# Side-chain swaps in a minibinder against a bacterial relaxase

The target is a bacterial relaxase/mobilization nuclease domain protein, with this sequence: MAITKIHPIKSTLNLAIDYITKSEKTDEKILVSSFKCHPATAHIQFLKTREDNDTKGTVLARHLIQSFLPGEVDAIKAHEIGMKLCKKILKEDYEFVLATHIDRGHIHNHIIFNNVNYKTGKCYQSNKKITIKLGIKVMNYVKKISFQSLINIMKLTKENIKLRVNLGTNMTKIRKEILGSLNYDLI

The starting binder is a helical miniprotein of 63 residues: SLEEVLNDTEQIISISDYLYRLLKKRGRSPGGLREARSIAKQLKEVAEDLVEEIEEYIEEVNQ

Predicted complex (target, then binder):
């Protein structure tokens, strides 16, 4: 079950961004993306945007967490889902950093985005119900595509197994390859 | 891509402007100088990425 959570960040923004972008959590930073900022300086850019717009209030940024079930998606697909979620929620109006974590037996997307719209200077208006709804929609769309692709692979594999029943070694290899694809080879 | 190059170039401009304002305001204090040094180190990281992005874009254009 994919779960989407959001909460405010009121202090230590630099530590929060550093944590979600750690190399050991993000496949040597391959699983880090950003918008209108660079991960190394994103906290500074967020503060600059606040200063430039004379922003008041204690909320500096927001932390959006999208959790996937074990084996629900692979890391690259999860990162793509996270980028689609950012576009649906933030509509290119907010600076953000997206990191996909792979280090805990199941995959998470972490998104830290500025509380200030860099175009208008207005603060983000959180609606948890809408955010959760969009998270579910993005996840269900990607599950449909991934499930159909898996079904097509399984159909082709079953046909190949039938044609190669007399080639036992090939059947074992095909099964291992399918399992490896689906589970990051956790055999 | 050129978009990645432009984005990181814009970040260098933006963060350098912030660094300059910090130094003007707090450049005579030890805390301001420590913060400025940290920002400068982070700018170095962005600049290193920019070099790599430009090199990749040159290869794309020369294809």
């Amino acid at each position: 079950m994919a779960i989407t959570k959001i909460h405010p960040i009121k202090s230590t923004l630099n530590l929060a961004i550093d944590y979600i972008t750690k190399s050991e959590k993000t496949d040597e930073k391959i699983l880090v993306s950003s918008f209108k900022c660079h991960p190394a300086t994103a906290h500074i850019q967020f503060l600059k945007t606040r200063e430039d717009n004379d922003t008041k209030g204690t909320v500096l940024a927001r932390h959006l967490i999208q959790s996937f079930l074990p084996g629900e998606v692979d890391a690259i697909k999860a990162h793509e889902i996270g980028m689609k979620l950012c576009k649906k929620i933030l509509k290119e109006d907010y600076e953000f950093v997206l990191a996909t974590h792979i280090d805990r037996g199941h995959i998470h997307n972490h998104i830290i985005f500025n509380n200030v719209n860099y175009k208008t200077g207005k603060c983000y208006q959180s609606n948890k119900k809408i955010t959760i709804k969009l998270g579910i929609k993005v996840m269900n769309y990607v599950k449909k595509i991934s499930f159909q692709s898996l079904i097509n692979i399984m159909k082709l594999t079953k046909e190949n197994i039938k044609l190669r029943v007399n080639l036992g070694t090939n059947m074992t290899k095909i099964r291992k390859e399918i399992l490896g694809s689906l589970n990051y080879d956790l055999i | 891509s050129l978009e990645e190059v432009l984005n990181d170039t814009e970040q260098i401009i933006s963060i350098s402007d912030y660094l300059y304002r910090l130094l003007k305001k707090r450049g005579r204090s030890p805390g301001g100088l420590r913060e400025a040094r940290s920002i400068a180190k982070q700018l170095k990281e962005v600049a290193e990425d920019l070099v790599e992005e430009i090199e990749e874009y040159i290869e794309e254009v020369n294809q």

The site combines target loop residues, including K36, C37, H38, A40 and T41, with a helix carrying I44, Q45 and K48. The binder's first helix spans both parts, from Q11 at the loop to Y18 and R21 at the helix, while its second helix meets the target's H38, A40 and I44.

All structures and outcomes here are computed rather than measured, so real binding may differ. Each design is made from the running best, initially the starting binder, and compared with it.

## E10K, I15A and L43I

After E10K, I15A and L43I, does the binder attach better than before? Yes, it is predicted to attach better. Binder I15 lies against the target's T41, I44 and Q45, and the smaller alanine keeps T41 and I44. Binder K10 loses a faint touch on target K36, while I43 grazes target T41 as leucine did.

Elsewhere, binder N7 gains a hydrogen bond to the target's C37 backbone and binder Q42 meets target A40. Binder S14 loses its hydrogen bond to target Q45, and binder D17 its salt bridge to target K48. Alanine may let the helices settle toward the loop, though no swap can be credited alone. All three are carried forward.

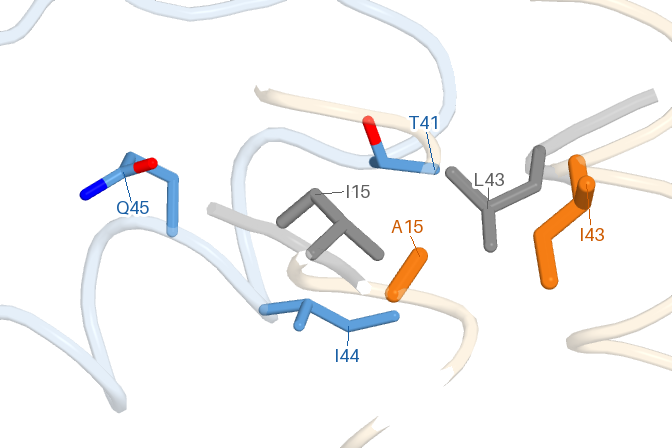
I15A and L43I near target T41, I44 and Q45, with old side chains gray, new ones orange and target residues blue. These views use one predicted model apiece and draw its polar contacts as dashes; the text counts only contacts that most of the models share.

## S14V

Would you expect S14V to help this binder engage the target? Yes, it is predicted to help. Both serine and valine rest against target K48, and binder V46 loses a contact with target T41. Valine plausibly suits the hydrocarbon stem of the lysine better than a serine that no longer bonds to target Q45. The swap joins the running best.

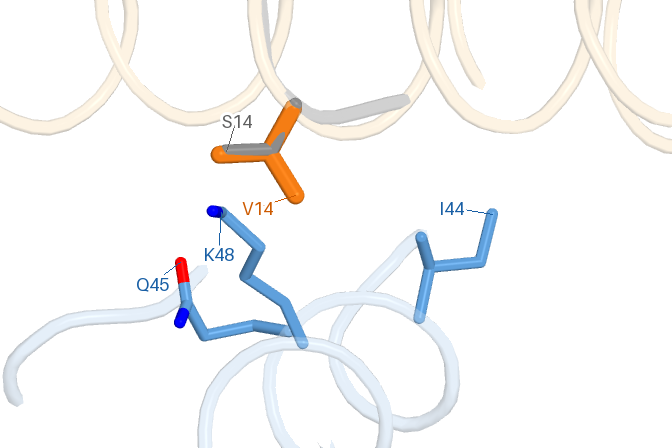
S14V beside target I44, Q45 and K48, with the old binder laid onto the new pose.

## A15M

Would the A15M variant be a stronger or a weaker candidate? Much weaker, the prediction suggests. Alanine sits against target T41, whereas with methionine the binder cannot be placed reliably. There are no new contacts to interpret, but a long side chain probably lacks room here. A15 stays.

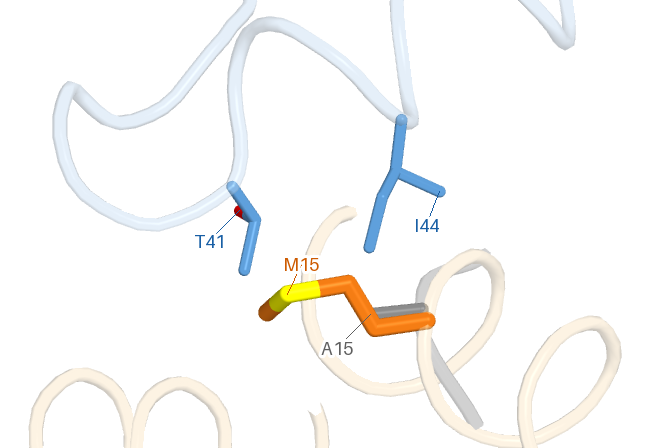
A15M near target T41 and I44, with the variant laid onto the earlier pose.

## V14L, Q42F and E56Y

Do V14L, Q42F and E56Y weaken or strengthen binding? They greatly weaken predicted binding and are dropped. Where valine meets only target K48, leucine also reaches T41, I44 and Q45. Binder position 42 moves from target A40 to H38, and position 56 has no lasting contact either way. The binder adopts a different pose, so leucine's wider reach need not mean a better fit.

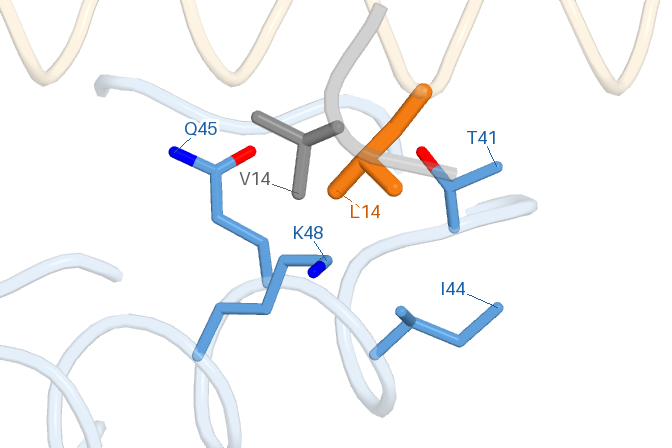
V14L with target T41, I44, Q45 and K48.

## Y18M, Q42I and E56Y

With Y18M, Q42I and E56Y, does the binder attach better? No, it is expected to attach far less well, and no dependable pose emerges. In the running best, binder Y18 covers target I44 and binder Q42 rests on target A40, while E56 has no steady partner. Losing the aromatic ring or the glutamine could be responsible, but this design cannot separate them.

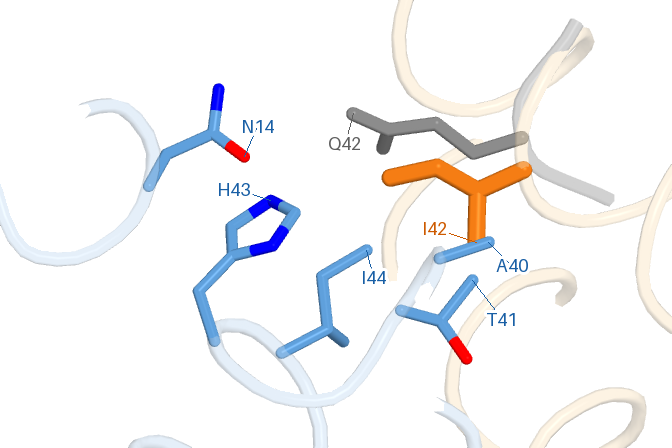
Q42I laid onto the earlier pose, near target A40, T41, H43 and I44.

## N7V, Q11H and Y18M

Should N7V, Q11H and Y18M help the binder engage? No, they are predicted to hinder it severely. Valine cannot make the side-chain hydrogen bond that binder N7 offers the target's C37 backbone. Histidine still touches target C37 and H38, but loses glutamine's bonds to the target's K36 backbone and Q45. Since binder M18 keeps the contact with target I44, the lost bonds are the likelier cause, despite a new one between binder Q42 and target N14.

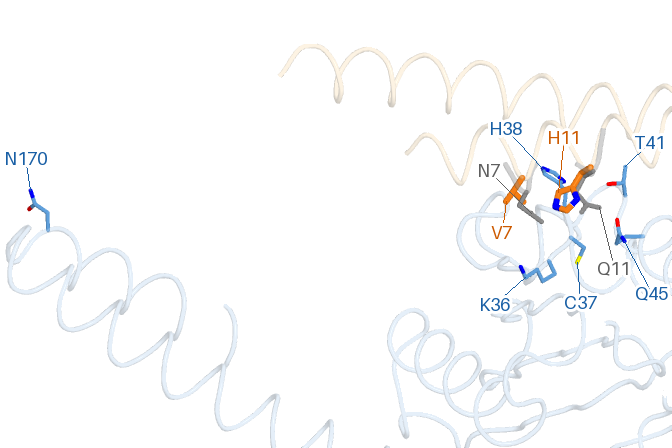
Q11H and N7V with target K36, C37, H38 and Q45.

## E4V, N7D and Q42M

Would E4V, N7D and Q42M make a stronger or a weaker candidate? Far weaker, as modelled. Binder position 4 has no steady partner before or after, and M42 keeps target A40 while adding H43. Binder D7 loses asparagine's hold on target K36 and C37. Aspartate has a similar shape, but it is charged and lacks the amide's hydrogen bond donor, which may explain part of the decline.

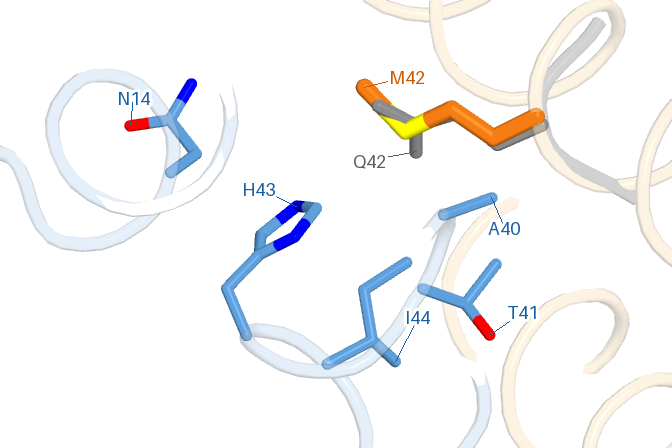
Q42M near target A40, T41, H43 and I44.

## E4Y, D8G and Q11N

Do E4Y, D8G and Q11N weaken or strengthen binding? They weaken it sharply in the prediction. One carbon shorter than glutamine, binder N11 only brushes the site and loses the hydrogen bonds to target K36 and Q45. Binder N7 also lets go of the loop. Binder Y4 finds no partner, while G8 gives up a light touch on target H38 and may loosen its own helix. Short reach and added flexibility could both contribute.

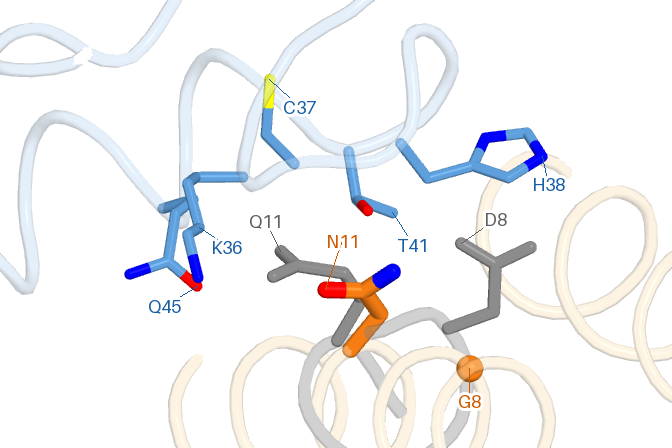
Q11N and D8G with target K36, C37, H38, T41 and Q45.

## V14I

Can you say whether the binder attaches better after V14I? No better: predicted attachment is about as before. Isoleucine leans on target K48 just as valine does. Binder V46 gains contact with target T41, while binder N7 stops resting on target K36. Either of these beta-branched hydrophobic residues seems to serve, and the running best keeps valine.

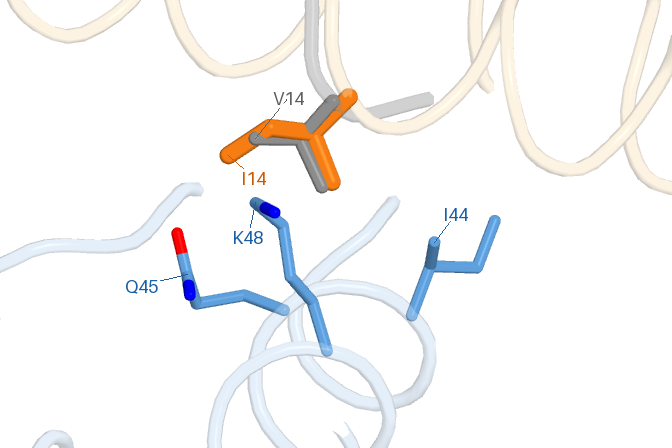
V14I beside target I44, Q45 and K48.

## E4K, Y18Q and E53M

Would you expect E4K, Y18Q and E53M to help engagement? No, computed engagement is far poorer, and the binder's placement becomes uncertain. Of the binder residues replaced, only Y18 has a steady partner, target I44. Polar glutamine is probably a poor substitute for a broad ring on that hydrophobic side chain, although the other swaps may contribute.

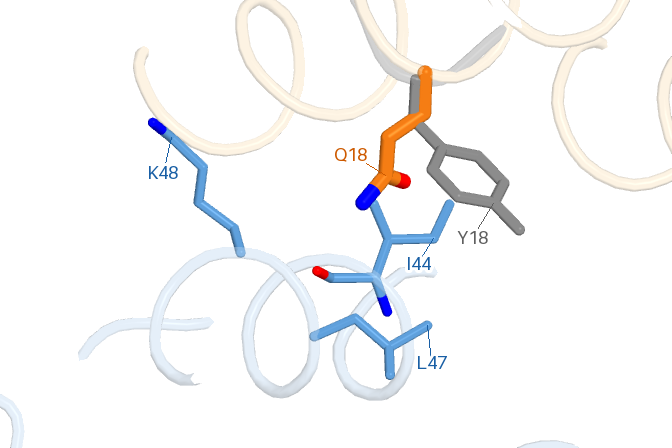
Y18Q laid onto the earlier pose, near target I44, L47 and K48.

## E45P, E53D and E56R

Is the variant with E45P, E53D and E56R a stronger or a weaker candidate? Neither; it is predicted to be about equivalent. Binder E45 forms a salt bridge with target K29 and lies against A40, whereas proline only skims target H38 and A40. Binder positions 53 and 56 remain without steady contacts. Binder Q42 leaves target A40, and binder V14 picks up target I44.

The salt bridge appears dispensable, even with a residue that usually disturbs helices in its place. The running best is unchanged.

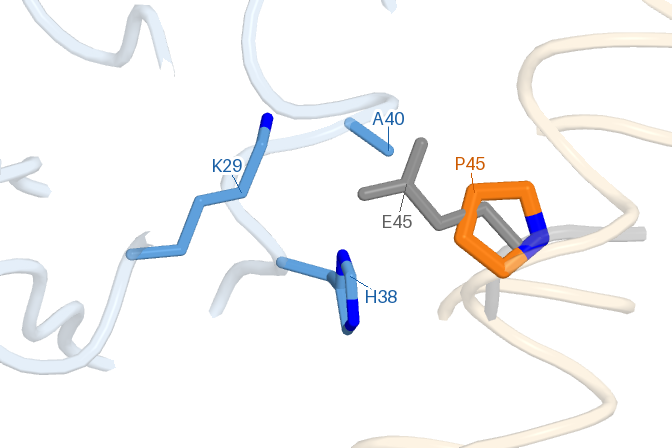
E45P with target K29, H38 and A40.

## N7S, I43R and E53K

Do N7S, I43R and E53K weaken or strengthen binding? They are expected to weaken it greatly, and leave no trustworthy pose. Serine may be too short to reproduce binder N7's bond to the target's C37 backbone. Arginine brings length and charge where binder I43 only grazes target T41, so it could disturb the interface or the binder's own fold. Binder E53 has no steady contact to lose.

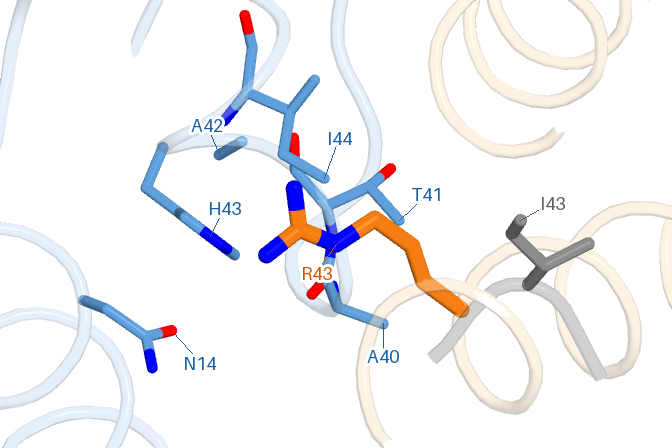
I43R laid onto the earlier pose, near target A40, T41, H43 and I44.

## E53S

After E53S, does the binder attach better than before? No, about the same in the prediction. Neither glutamate nor serine holds a contact with the target. Binder D49 gains some packing against target H38, without evident benefit, and the swap is not kept.

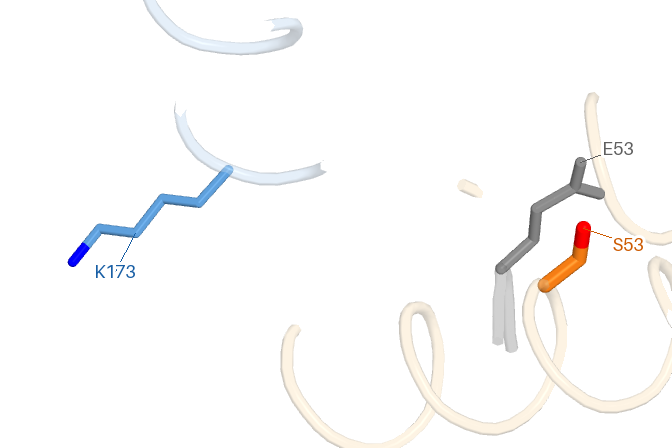
E53S with target K173.

## E4K, V14L and A15V

Would E4K, V14L and A15V help the binder engage? No, they are predicted to hinder it badly. Binder L14 extends beyond target K48 to I44 and Q45, and binder V15 touches target I44 as well as T41. Position 4 still has no partner. Binder Q11 gains a hydrogen bond to target T41 but stops packing against Q45. Enlarging neighbouring side chains together may crowd the centre of the interface.

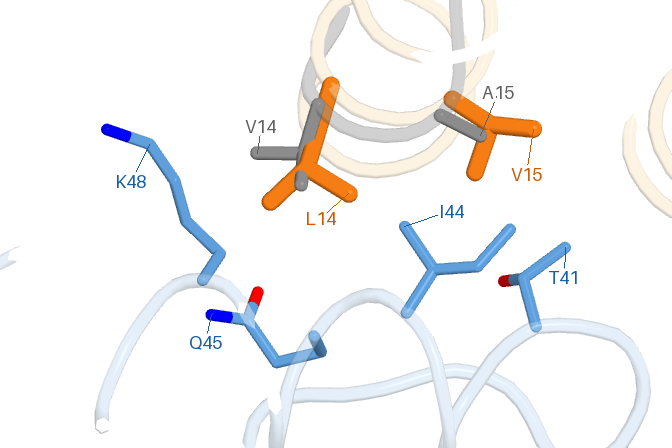
V14L and A15V with target T41, I44, Q45 and K48.

## S1Q, Q42I and E56D

Would S1Q, Q42I and E56D give a stronger or a weaker candidate? Much weaker, by prediction. Binder positions 1 and 56 have no lasting target contact in either form. Binder I42 keeps target A40 and adds T41, while binder E45 loses its packing on A40 and V14 gains target I44. Suspicion falls on the branched, nonpolar isoleucine, but it is not tested alone, and these modest shifts do not explain so large a drop.

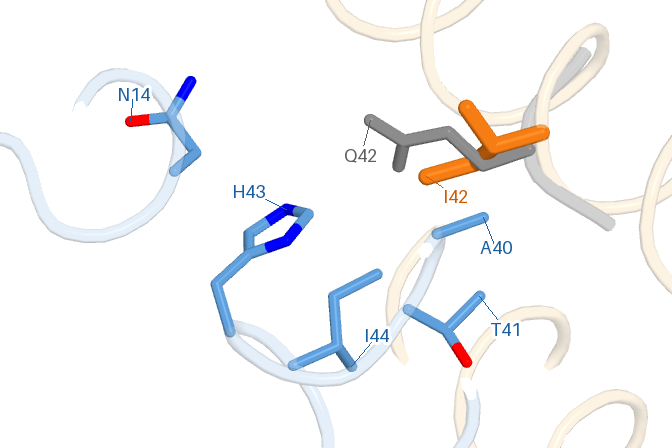
Q42I near target A40, T41, H43 and I44.

## D8S

Does D8S weaken or strengthen binding? Neither; predicted binding holds steady. Aspartate and serine both just brush target H38, and binder V46 gains contact with target T41. A negative charge seems unnecessary at this edge of the interface, but removing it gains nothing, so D8 stays.

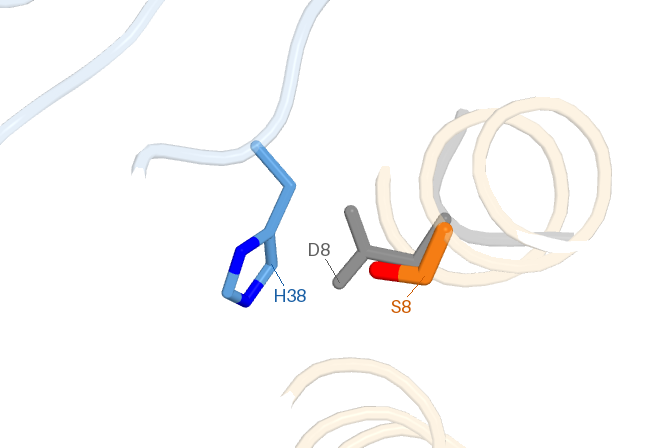
D8S beside target H38.

## E3P

Does the binder attach better once it carries E3P? No, it is modelled to attach about as before. Neither residue has a steady target partner, though binder V46 again picks up target T41. Proline is often tolerated in a helix's first turn, which may be why it costs nothing evident here. It is not carried forward.

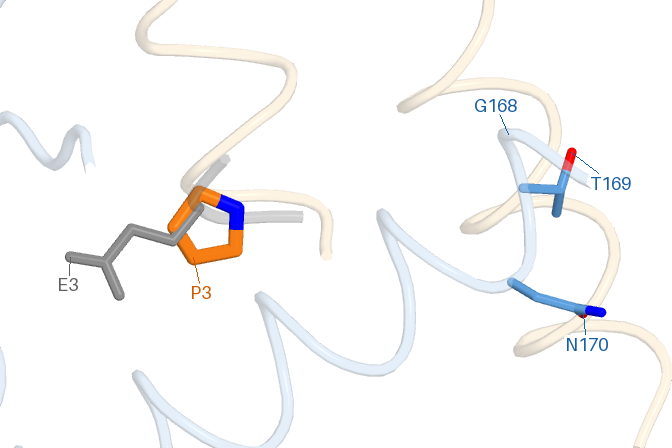
E3P with target G168, T169 and N170.

## E53D

Would you expect E53D to help engagement? No, predicted engagement seems unaffected. The shorter acid, like glutamate, makes no lasting target contact, and binder D49 adds packing against target H38. As with serine at this position, the change appears to matter little, and E53 stays.

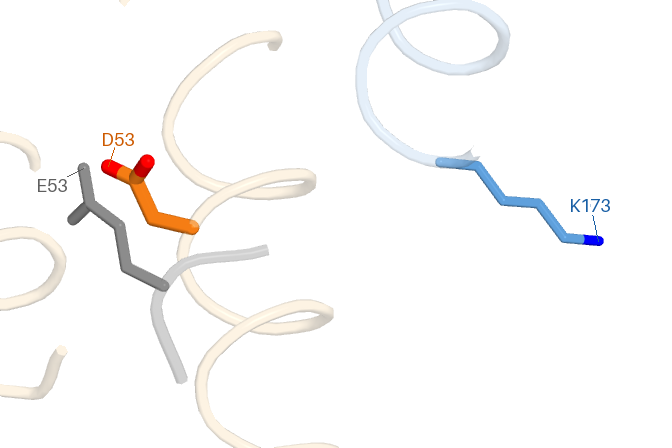
E53D with target K173.

## The overall best and what the target wants

The best design carries E10K, S14V, I15A and L43I. It has a confidently modelled interface and is predicted to be a far better binder than the start.

Its sequence is: SLEEVLNDTKQIIVASDYLYRLLKKRGRSPGGLREARSIAKQIKEVAEDLVEEIEEYIEEVNQ

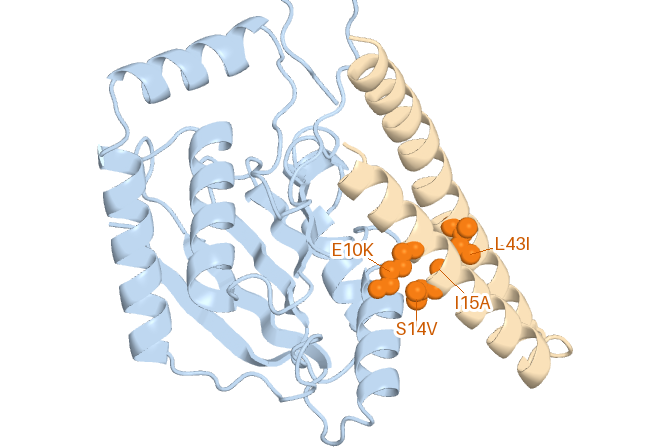
The whole final complex, with the target pale blue, the binder pale orange and side chains that differ from the start as orange spheres.

At the target's K36 and C37, the predictions favor neutral amides that can reach the loop backbone: asparagine at binder position 7 and glutamine at 11, which also bonds to target Q45. Every design replacing either fares far worse, though always with other swaps present.

At the centre, they favor a small alanine at binder position 15 against target T41, and valine or isoleucine at 14 against target K48. Binder Y18 and I39 cover target I44, and binder R21 pairs with target E51. On the second helix, Q42 rests on target A40, while binder V46 packs against target H38 and binder D49 hydrogen bonds to it. Binder positions 21, 39, 46 and 49 are never varied, so their preferences remain open. Positions 3, 8, 45, 53 and 56 accept at least some changes without benefit.

The clearest thing to avoid is methionine at binder position 15. The combined swaps also caution against leucine at 14, hydrophobic replacements for Q42, arginine at 43 and loss of the ring at 18. Overall, the predictions favor compact hydrophobic side chains at the centre, with backbone hydrogen bonds on one side and an aromatic ring on the other, over bulkier residues that simply touch more of the target.